Designing a nanobody against an SCP2 domain-containing protein

Target, an SCP2 domain-containing protein: MLEILLTMQQRLDASPHLLRLGKLFCETVLIEVEDRSFYLQFRDGHLVSITPGPSAKTPWRFALRTDKAALAAFWEPVPKPGFHDIFGLVKIGRGRIDGDILALVKNLRFFKEFMALGRPAAGGEKPA

Starting nanobody, numbered sequentially along the chain: QVQLVESGGGLVQAGGSLRLSCAASGRTSEILQVGWFRQAPGKEREIVGAIQWVNGRTYYADSVRGRVTISRDYAQNTVYLQMNSLKPEDTAVYYCAAAEQIIVGPYISPSWMDYWGQGTQVTVSS

Structure prediction before any mutation:
Amino acid sequence: MLEILLTMQQRLDASPHLLRLGKLFCETVLIEVEDRSFYLQFRDGHLVSITPGPSAKTPWRFALRTDKAALAAFWEPVPKPGFHDIFGLVKIGRGRIDGDILALVKNLRFFKEFMALGRPAAGGEKPA
Amino acid sequence: QVQLVESGGGLVQAGGSLRLSCAASGRTSEILQVGWFRQAPGKEREIVGAIQWVNGRTYYADSVRGRVTISRDYAQNTVYLQMNSLKPEDTAVYYCAAAEQIIVGPYISPSWMDYWGQGTQVTVSS
Repeated sequence: MLEILLTMQQRLDASPHLLRLGKLFCETVLIEVEDRSFYLQFRDGHLVSITPGPSAKTPWRFALRTDKAALAAFWEPVPKPGFHDIFGLVKIGRGRIDGDILALVKNLRFFKEFMALGRPAAGGEKPA
Repeated sequence: QVQLVESGGGLVQAGGSLRLSCAASGRTSEILQVGWFRQAPGKEREIVGAIQWVNGRTYYADSVRGRVTISRDYAQNTVYLQMNSLKPEDTAVYYCAAAEQIIVGPYISPSWMDYWGQGTQVTVSS
């Protein structure tokens, strides 16, 4: 999980369009996958820190809660129907959003595309 | 509680090399990142570089890029700072610090660190 999040951070920094899309996003997001959790702190569209939970002292704006199998299916190179969109997980009963939903909705496309960065590379490009 | 102990500092001629060590003890399983910082007289403490504990990925400040290497020894819970081509400008107290989180390279600063070593003096003579 942490390794995938770190890869997503590097891909975010390499994605000028996504950084522009998230330019005003300065929130802490809690990602919970069963018994594991991570706080992702964003600053102006950059992911600046990743903190493993639990941490009662770490504030968060909104949370995405899901299970390992659902997130793995979402991160497949070609996800099955229902797993192609991180928010689609909520529609099929495999995900939950808690906290400030308005903050999420204002940045929906940014967060959707950011979460998709966890998929195996757009295939075949050599690691730098 | 985590304890960090630096060693390997000292006096060295310009152009020389020096290897600093940072031995970690205590509850080290929660450490995710170790950084080396330095503070020259009259200056603020600044990042030299850092290593992510899990994957060995490193970050180096521009002022030292190409002249330093950070590595780790899992068995000894030790992080090393190898410094080459030392200059008088590298004279400072060098600190080891550890965090229970990952801070992305350009954003690493002293305020993110959870634990600090005592520091070790490095003096580079002309």

All structures and binding effects described here are computed, and only experiments could confirm them.

1. Problem: How does the binder fare with tyrosine in place of Leu32 in CDR1 and isoleucine in place of Tyr107 in CDR3? Solution: This is a large predicted loss, so the starting design remains the parent, the design that the next round builds on. Leu32 rests against target Leu2 and Pro52, and Tyr107 against target His46 and Val48. The mutant cannot be placed reliably on the target, so contacts cannot show which mutation matters.

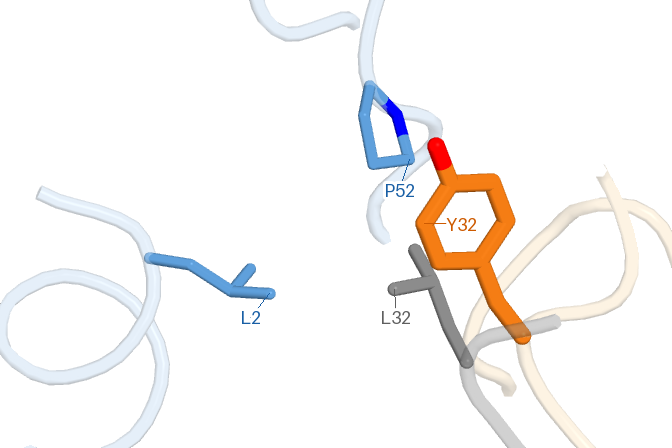
Tyrosine (orange) in place of Leu32 (gray), with target Leu2 and Pro52 in blue. In every panel, a dashed line is a polar contact in that particular model; the discussion ignores those that don't recur across predictions.

2. Problem: What about alanine in place of Leu32 and threonine in place of Gln101 in CDR3? Solution: Predicted binding is essentially unchanged, and the parent stays. Alanine gives up target Leu2 and only grazes Pro52. Threonine keeps glutamine's hydrogen bond to target Thr51 and adds one to the Ile50 backbone, while binder Arg57 settles against target Leu6. These changes may offset each other.

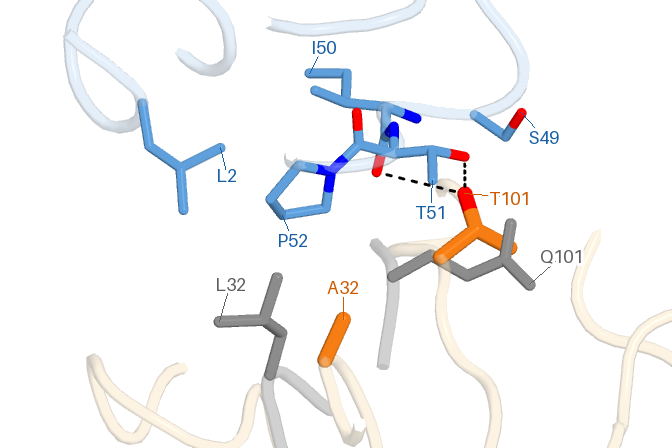
Threonine in place of Gln101 and alanine in place of Leu32, with target Leu2, Ile50, Thr51 and Pro52.

3. Problem: What follows from leucine in place of Val104 and proline in place of Tyr107, both in CDR3? Solution: The design ranks far worse and is dropped. Leucine retains valine's contact with target Gln9 and backbone hydrogen bond with Val48, and also reaches Leu47, Ser49 and Ile50. Proline, however, loses tyrosine's contacts and may distort the loop.

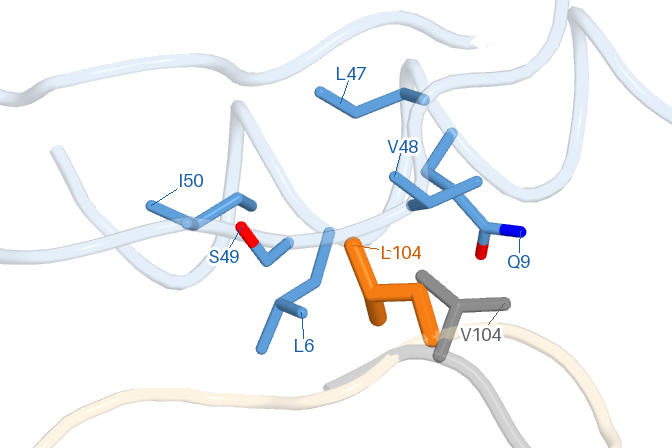
Leucine in place of Val104, with target Leu6, Gln9 and Leu47 through Ile50.

4. Problem: What does arginine in place of Trp112 in CDR3 do? Solution: Predicted binding is improved, and this design becomes the parent. Tryptophan lies against target Ser49, whereas arginine hydrogen-bonds to target Gln41. A long polar side chain seems to suit this polar patch, despite the positive charge of target Arg43 nearby.

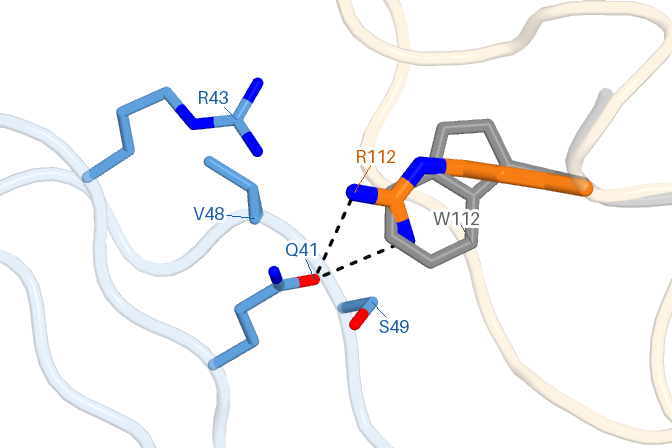
Arginine in place of Trp112, with target Gln41, Arg43, Val48 and Ser49.

5. Problem: What happens with arginine in place of Val54 in CDR2 and tyrosine in place of Gln101? Solution: The pair brings a predicted loss and is discarded. Neither residue at position 54 engages the target consistently. Tyrosine leans on target Ser49 and Thr51 but lacks glutamine's hydrogen bond, a possible cost. Target Leu6 also loses packing from binder Ile102 while gaining it from Gln52.

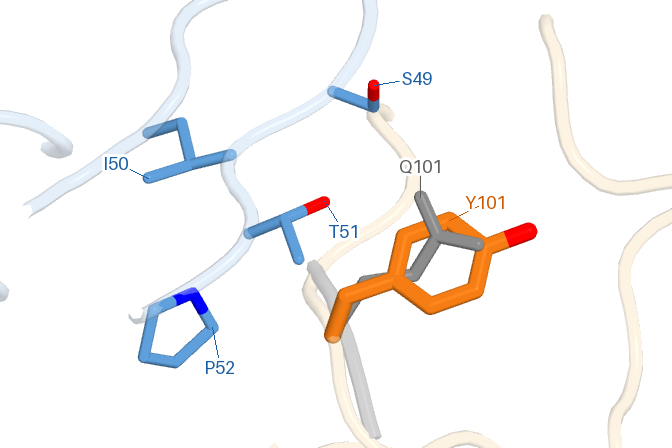
Tyrosine in place of Gln101, with target Ser49 through Pro52.

6. Problem: How do lysine in place of Arg57 in CDR2 and phenylalanine in place of Arg112 perform? Solution: The mutant is predicted to bind more weakly, so both arginines stay. In this parent Arg57 skims the target helix, and lysine brushes only its Gln10. Phenylalanine sits against target Gln41 and Ser49 but cannot make arginine's hydrogen bond, which may contribute to the loss.

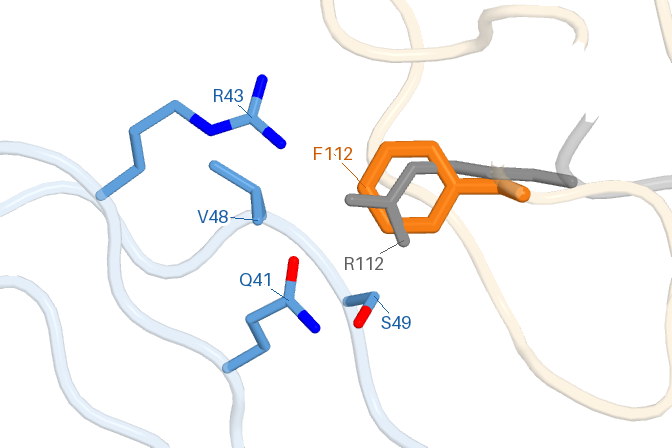
Phenylalanine in place of Arg112, with target Gln41, Arg43, Val48 and Ser49.

7. Problem: What is the effect of phenylalanine in place of Gln52 in CDR2? Solution: It ranks about level with the parent and is not kept. The ring turns a glancing contact with target Leu6 into hydrophobic packing. The contacts do not explain why no benefit follows.

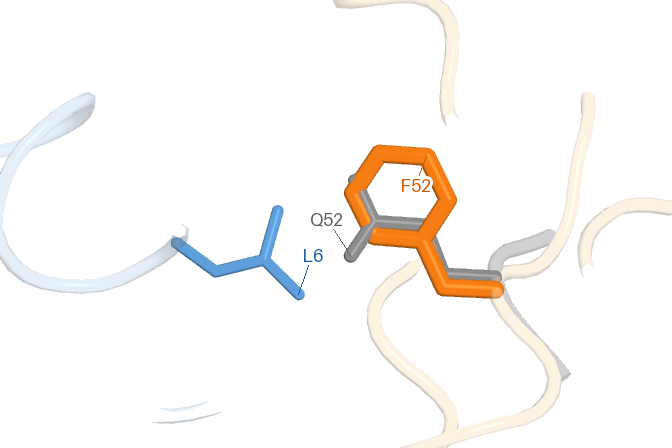
Phenylalanine in place of Gln52, with target Leu6.

8. Problem: What comes of aspartate in place of Glu100 and leucine in place of Ile102, both in CDR3? Solution: Predicted binding is sharply reduced, and the parent stands. Either acid only grazes target Thr51 and Pro52. Leucine keeps the contact with target Leu6 and the backbone bond with Ile50, and adds Leu2, but binder Gln101 loses its hydrogen bond to target Thr51. Even conservative mutations may shift a neighbor out of position.

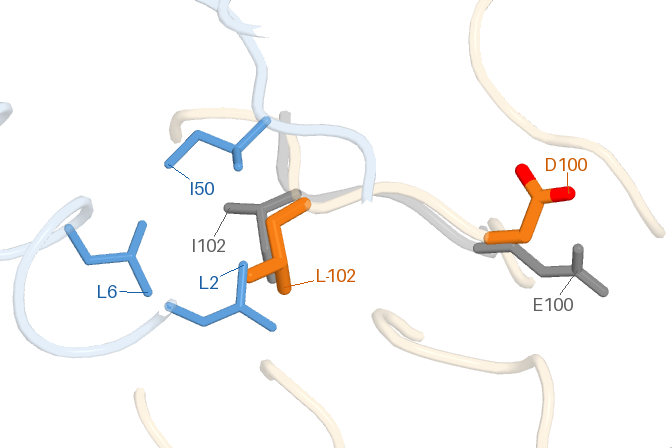
Leucine in place of Ile102 and aspartate in place of Glu100, with target Leu2, Leu6 and Ile50.

9. Problem: What if the binder has leucine in place of Tyr107 and glutamine in place of Arg112? Solution: A large predicted loss rules out the pair. Leucine still meets target Val48, but glutamine loses arginine's bond to target Gln41 and finds no lasting partner. Its shorter reach, the missing ring at 107, or both could be responsible.

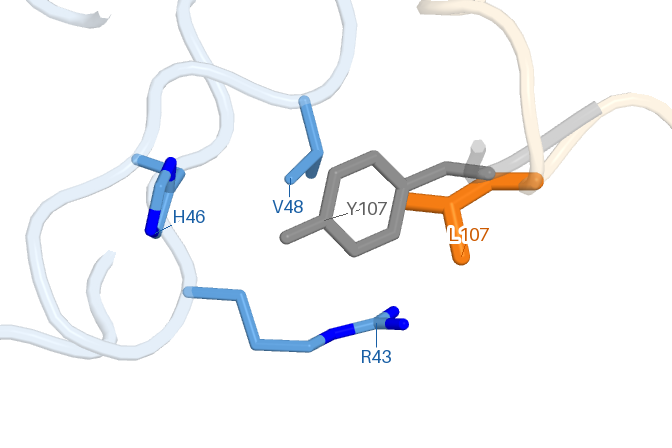
Leucine in place of Tyr107, with target Arg43, His46 and Val48.

10. Problem: How about aspartate in place of Asn55 in CDR2 and arginine in place of Tyr107? Solution: This ranks far worse, and neither mutation is kept. Position 55 remains at the fringe of the interface. Arginine preserves the contact with target Val48 but presses against target Arg43, where like charges probably repel.

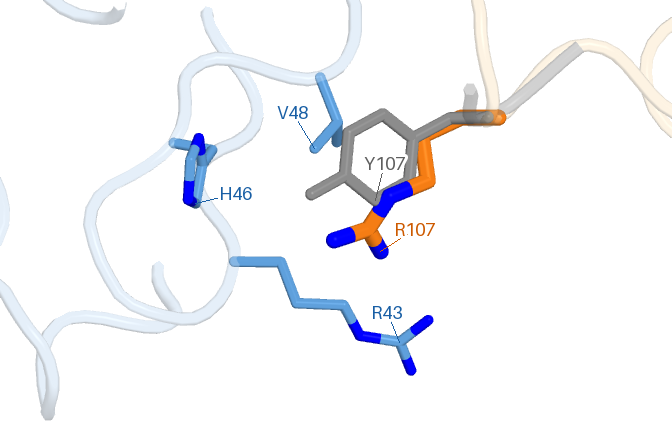
Arginine in place of Tyr107, with target Arg43, His46 and Val48.

11. Problem: What results from serine in place of Asn55 and proline in place of Val104? Solution: The design is predicted to bind much more weakly and is set aside. Serine loses asparagine's faint contacts. Proline still touches target Gln9 and Val48, but it has no amide hydrogen, and the backbone bond with Val48 disappears, a likely cost. The binder's Gln101 bond to target Thr51 and Ile102 packing against target Leu6 also go, although Tyr107 gains hydrogen bonds to target Asp13 and His46.

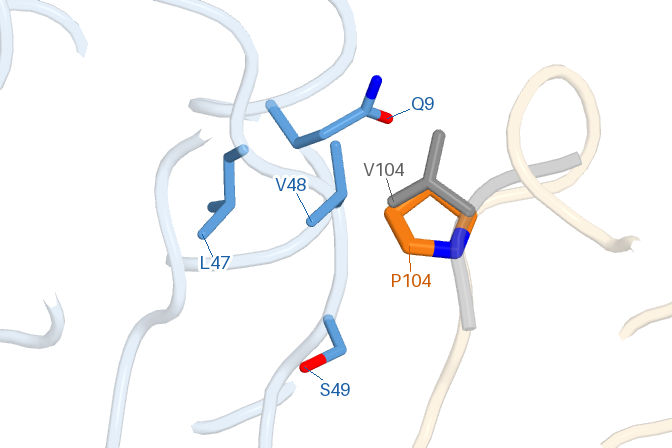
Proline in place of Val104, with target Gln9, Leu47, Val48 and Ser49.

12. Problem: Where do valine in place of Ile102 and leucine in place of Tyr107 lead? Solution: Predicted binding is greatly reduced, leaving the parent in place. Valine preserves the contacts with target Leu6 and Ile50, and leucine the one with Val48. Binder Arg112 loses its bond to target Gln41, but the contacts otherwise offer little explanation.

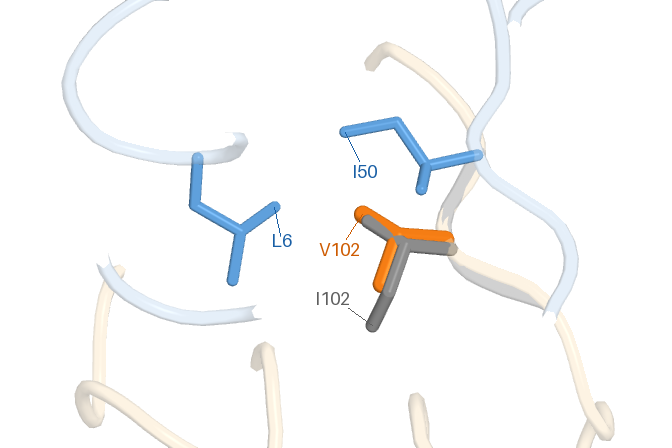
Valine in place of Ile102, with target Leu6 and Ile50.

13. Problem: How does the binder respond to leucine in place of Val104 and phenylalanine in place of Tyr107? Solution: It ranks worse, and the parent is retained. Leucine adds contacts with target Ser49 and Ile50, and phenylalanine covers target His46 and Val48. Meanwhile binder Arg57 takes over from Ile102 against target Leu6, and Gln101 loses its bond to target Thr51. These rearrangements may outweigh the extra packing.

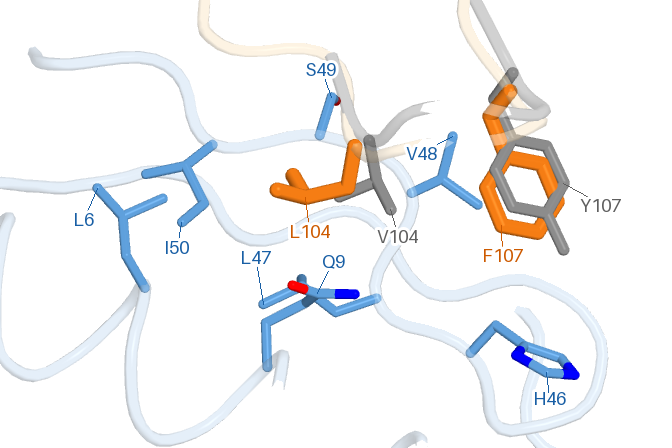
Leucine in place of Val104 and phenylalanine in place of Tyr107, with target Leu6, Gln9 and His46 through Ile50.

14. Problem: What about isoleucine in place of Gln52 and valine in place of Ile103 in CDR3? Solution: The pair gives a predicted gain and forms the new parent. Isoleucine nestles against target Leu6, binder Arg57 gains a hydrogen bond to target Gln9, and position 103 still only brushes target Val48 and Ser49. Phenylalanine at 52 also reaches Leu6 in round 7, so that contact alone seems insufficient. Side-chain shape or the mutation at 103 may matter.

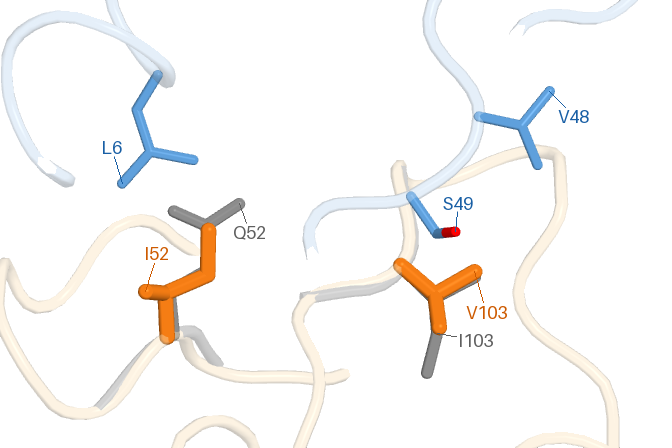
Valine in place of Ile103 and isoleucine in place of Gln52, with target Leu6, Val48 and Ser49.

15. Problem: What happens with valine in place of Ile102 and phenylalanine in place of Val104? Solution: The design is predicted to bind more tightly, and both mutations are kept. Valine releases target Leu2 but holds Leu6. Phenylalanine extends beyond target Gln9 and Val48 to Leu6, Leu47, Ser49 and Ile50, bridging helix and strand. Both backbone bonds survive, binder Arg112 adds a hydrogen bond to target Ser49, and Arg57 stops packing against target Gln10. The smaller residue at 102 may make room for the ring, though neither mutation is tested alone.

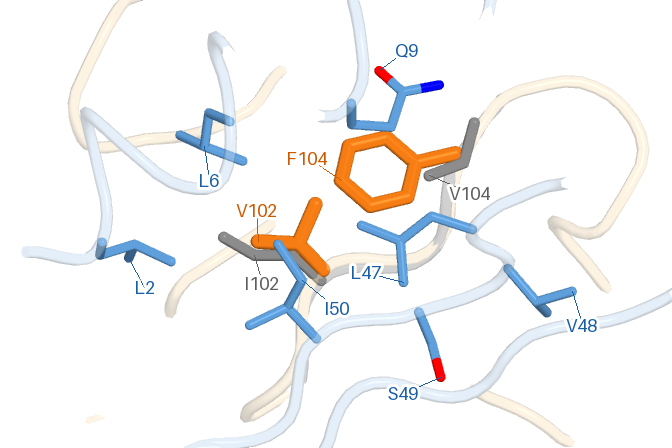
Phenylalanine in place of Val104 and valine in place of Ile102, with target Leu2, Leu6, Gln9 and Leu47 through Ile50.

The best design comes from round 15 and carries Ile52, Val102, Val103, Phe104 and Arg112. It ranks far better than the start, and its interface is predicted with confidence.

Final sequence: QVQLVESGGGLVQAGGSLRLSCAASGRTSEILQVGWFRQAPGKEREIVGAIIWVNGRTYYADSVRGRVTISRDYAQNTVYLQMNSLKPEDTAVYYCAAAEQVVFGPYISPSRMDYWGQGTQVTVSS

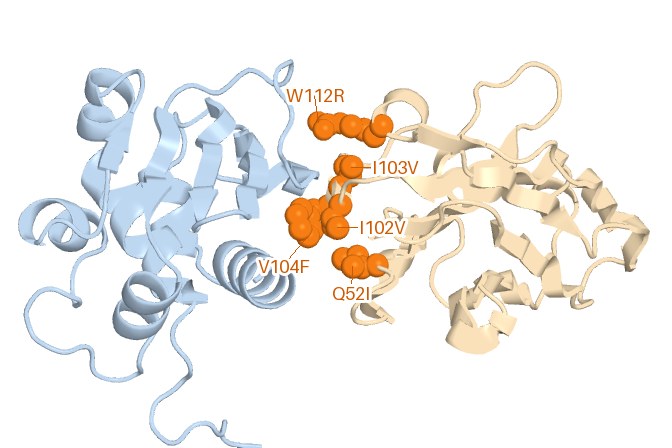
The final complex, with the target pale blue, the binder pale orange and the side chains that differ from the start as orange spheres.

The predictions favor a CDR3 that pairs with the target strand, through backbone hydrogen bonds from binder positions 102 and 104 to target Ile50 and Val48. Hydrophobic side chains suit both positions, with Val102 and Phe104 the best combination tried. Binder Leu32 and Ile52 add nonpolar cover for target Leu2 and Leu6.

Around this core, the predictions favor hydrogen-bonding side chains: binder Gln101 for target Thr51, Arg57 for target Gln9, and Arg112 for target Gln41 and Ser49. They also favor keeping Tyr107 against target His46 and Val48. Every round that replaces it gives a predicted loss, although always alongside another mutation.

The choices that appear best avoided are proline at 104 or 107, a positive charge at 107 beside target Arg43, an aromatic residue at 112, and extra packing that costs the hydrogen bond to target Thr51.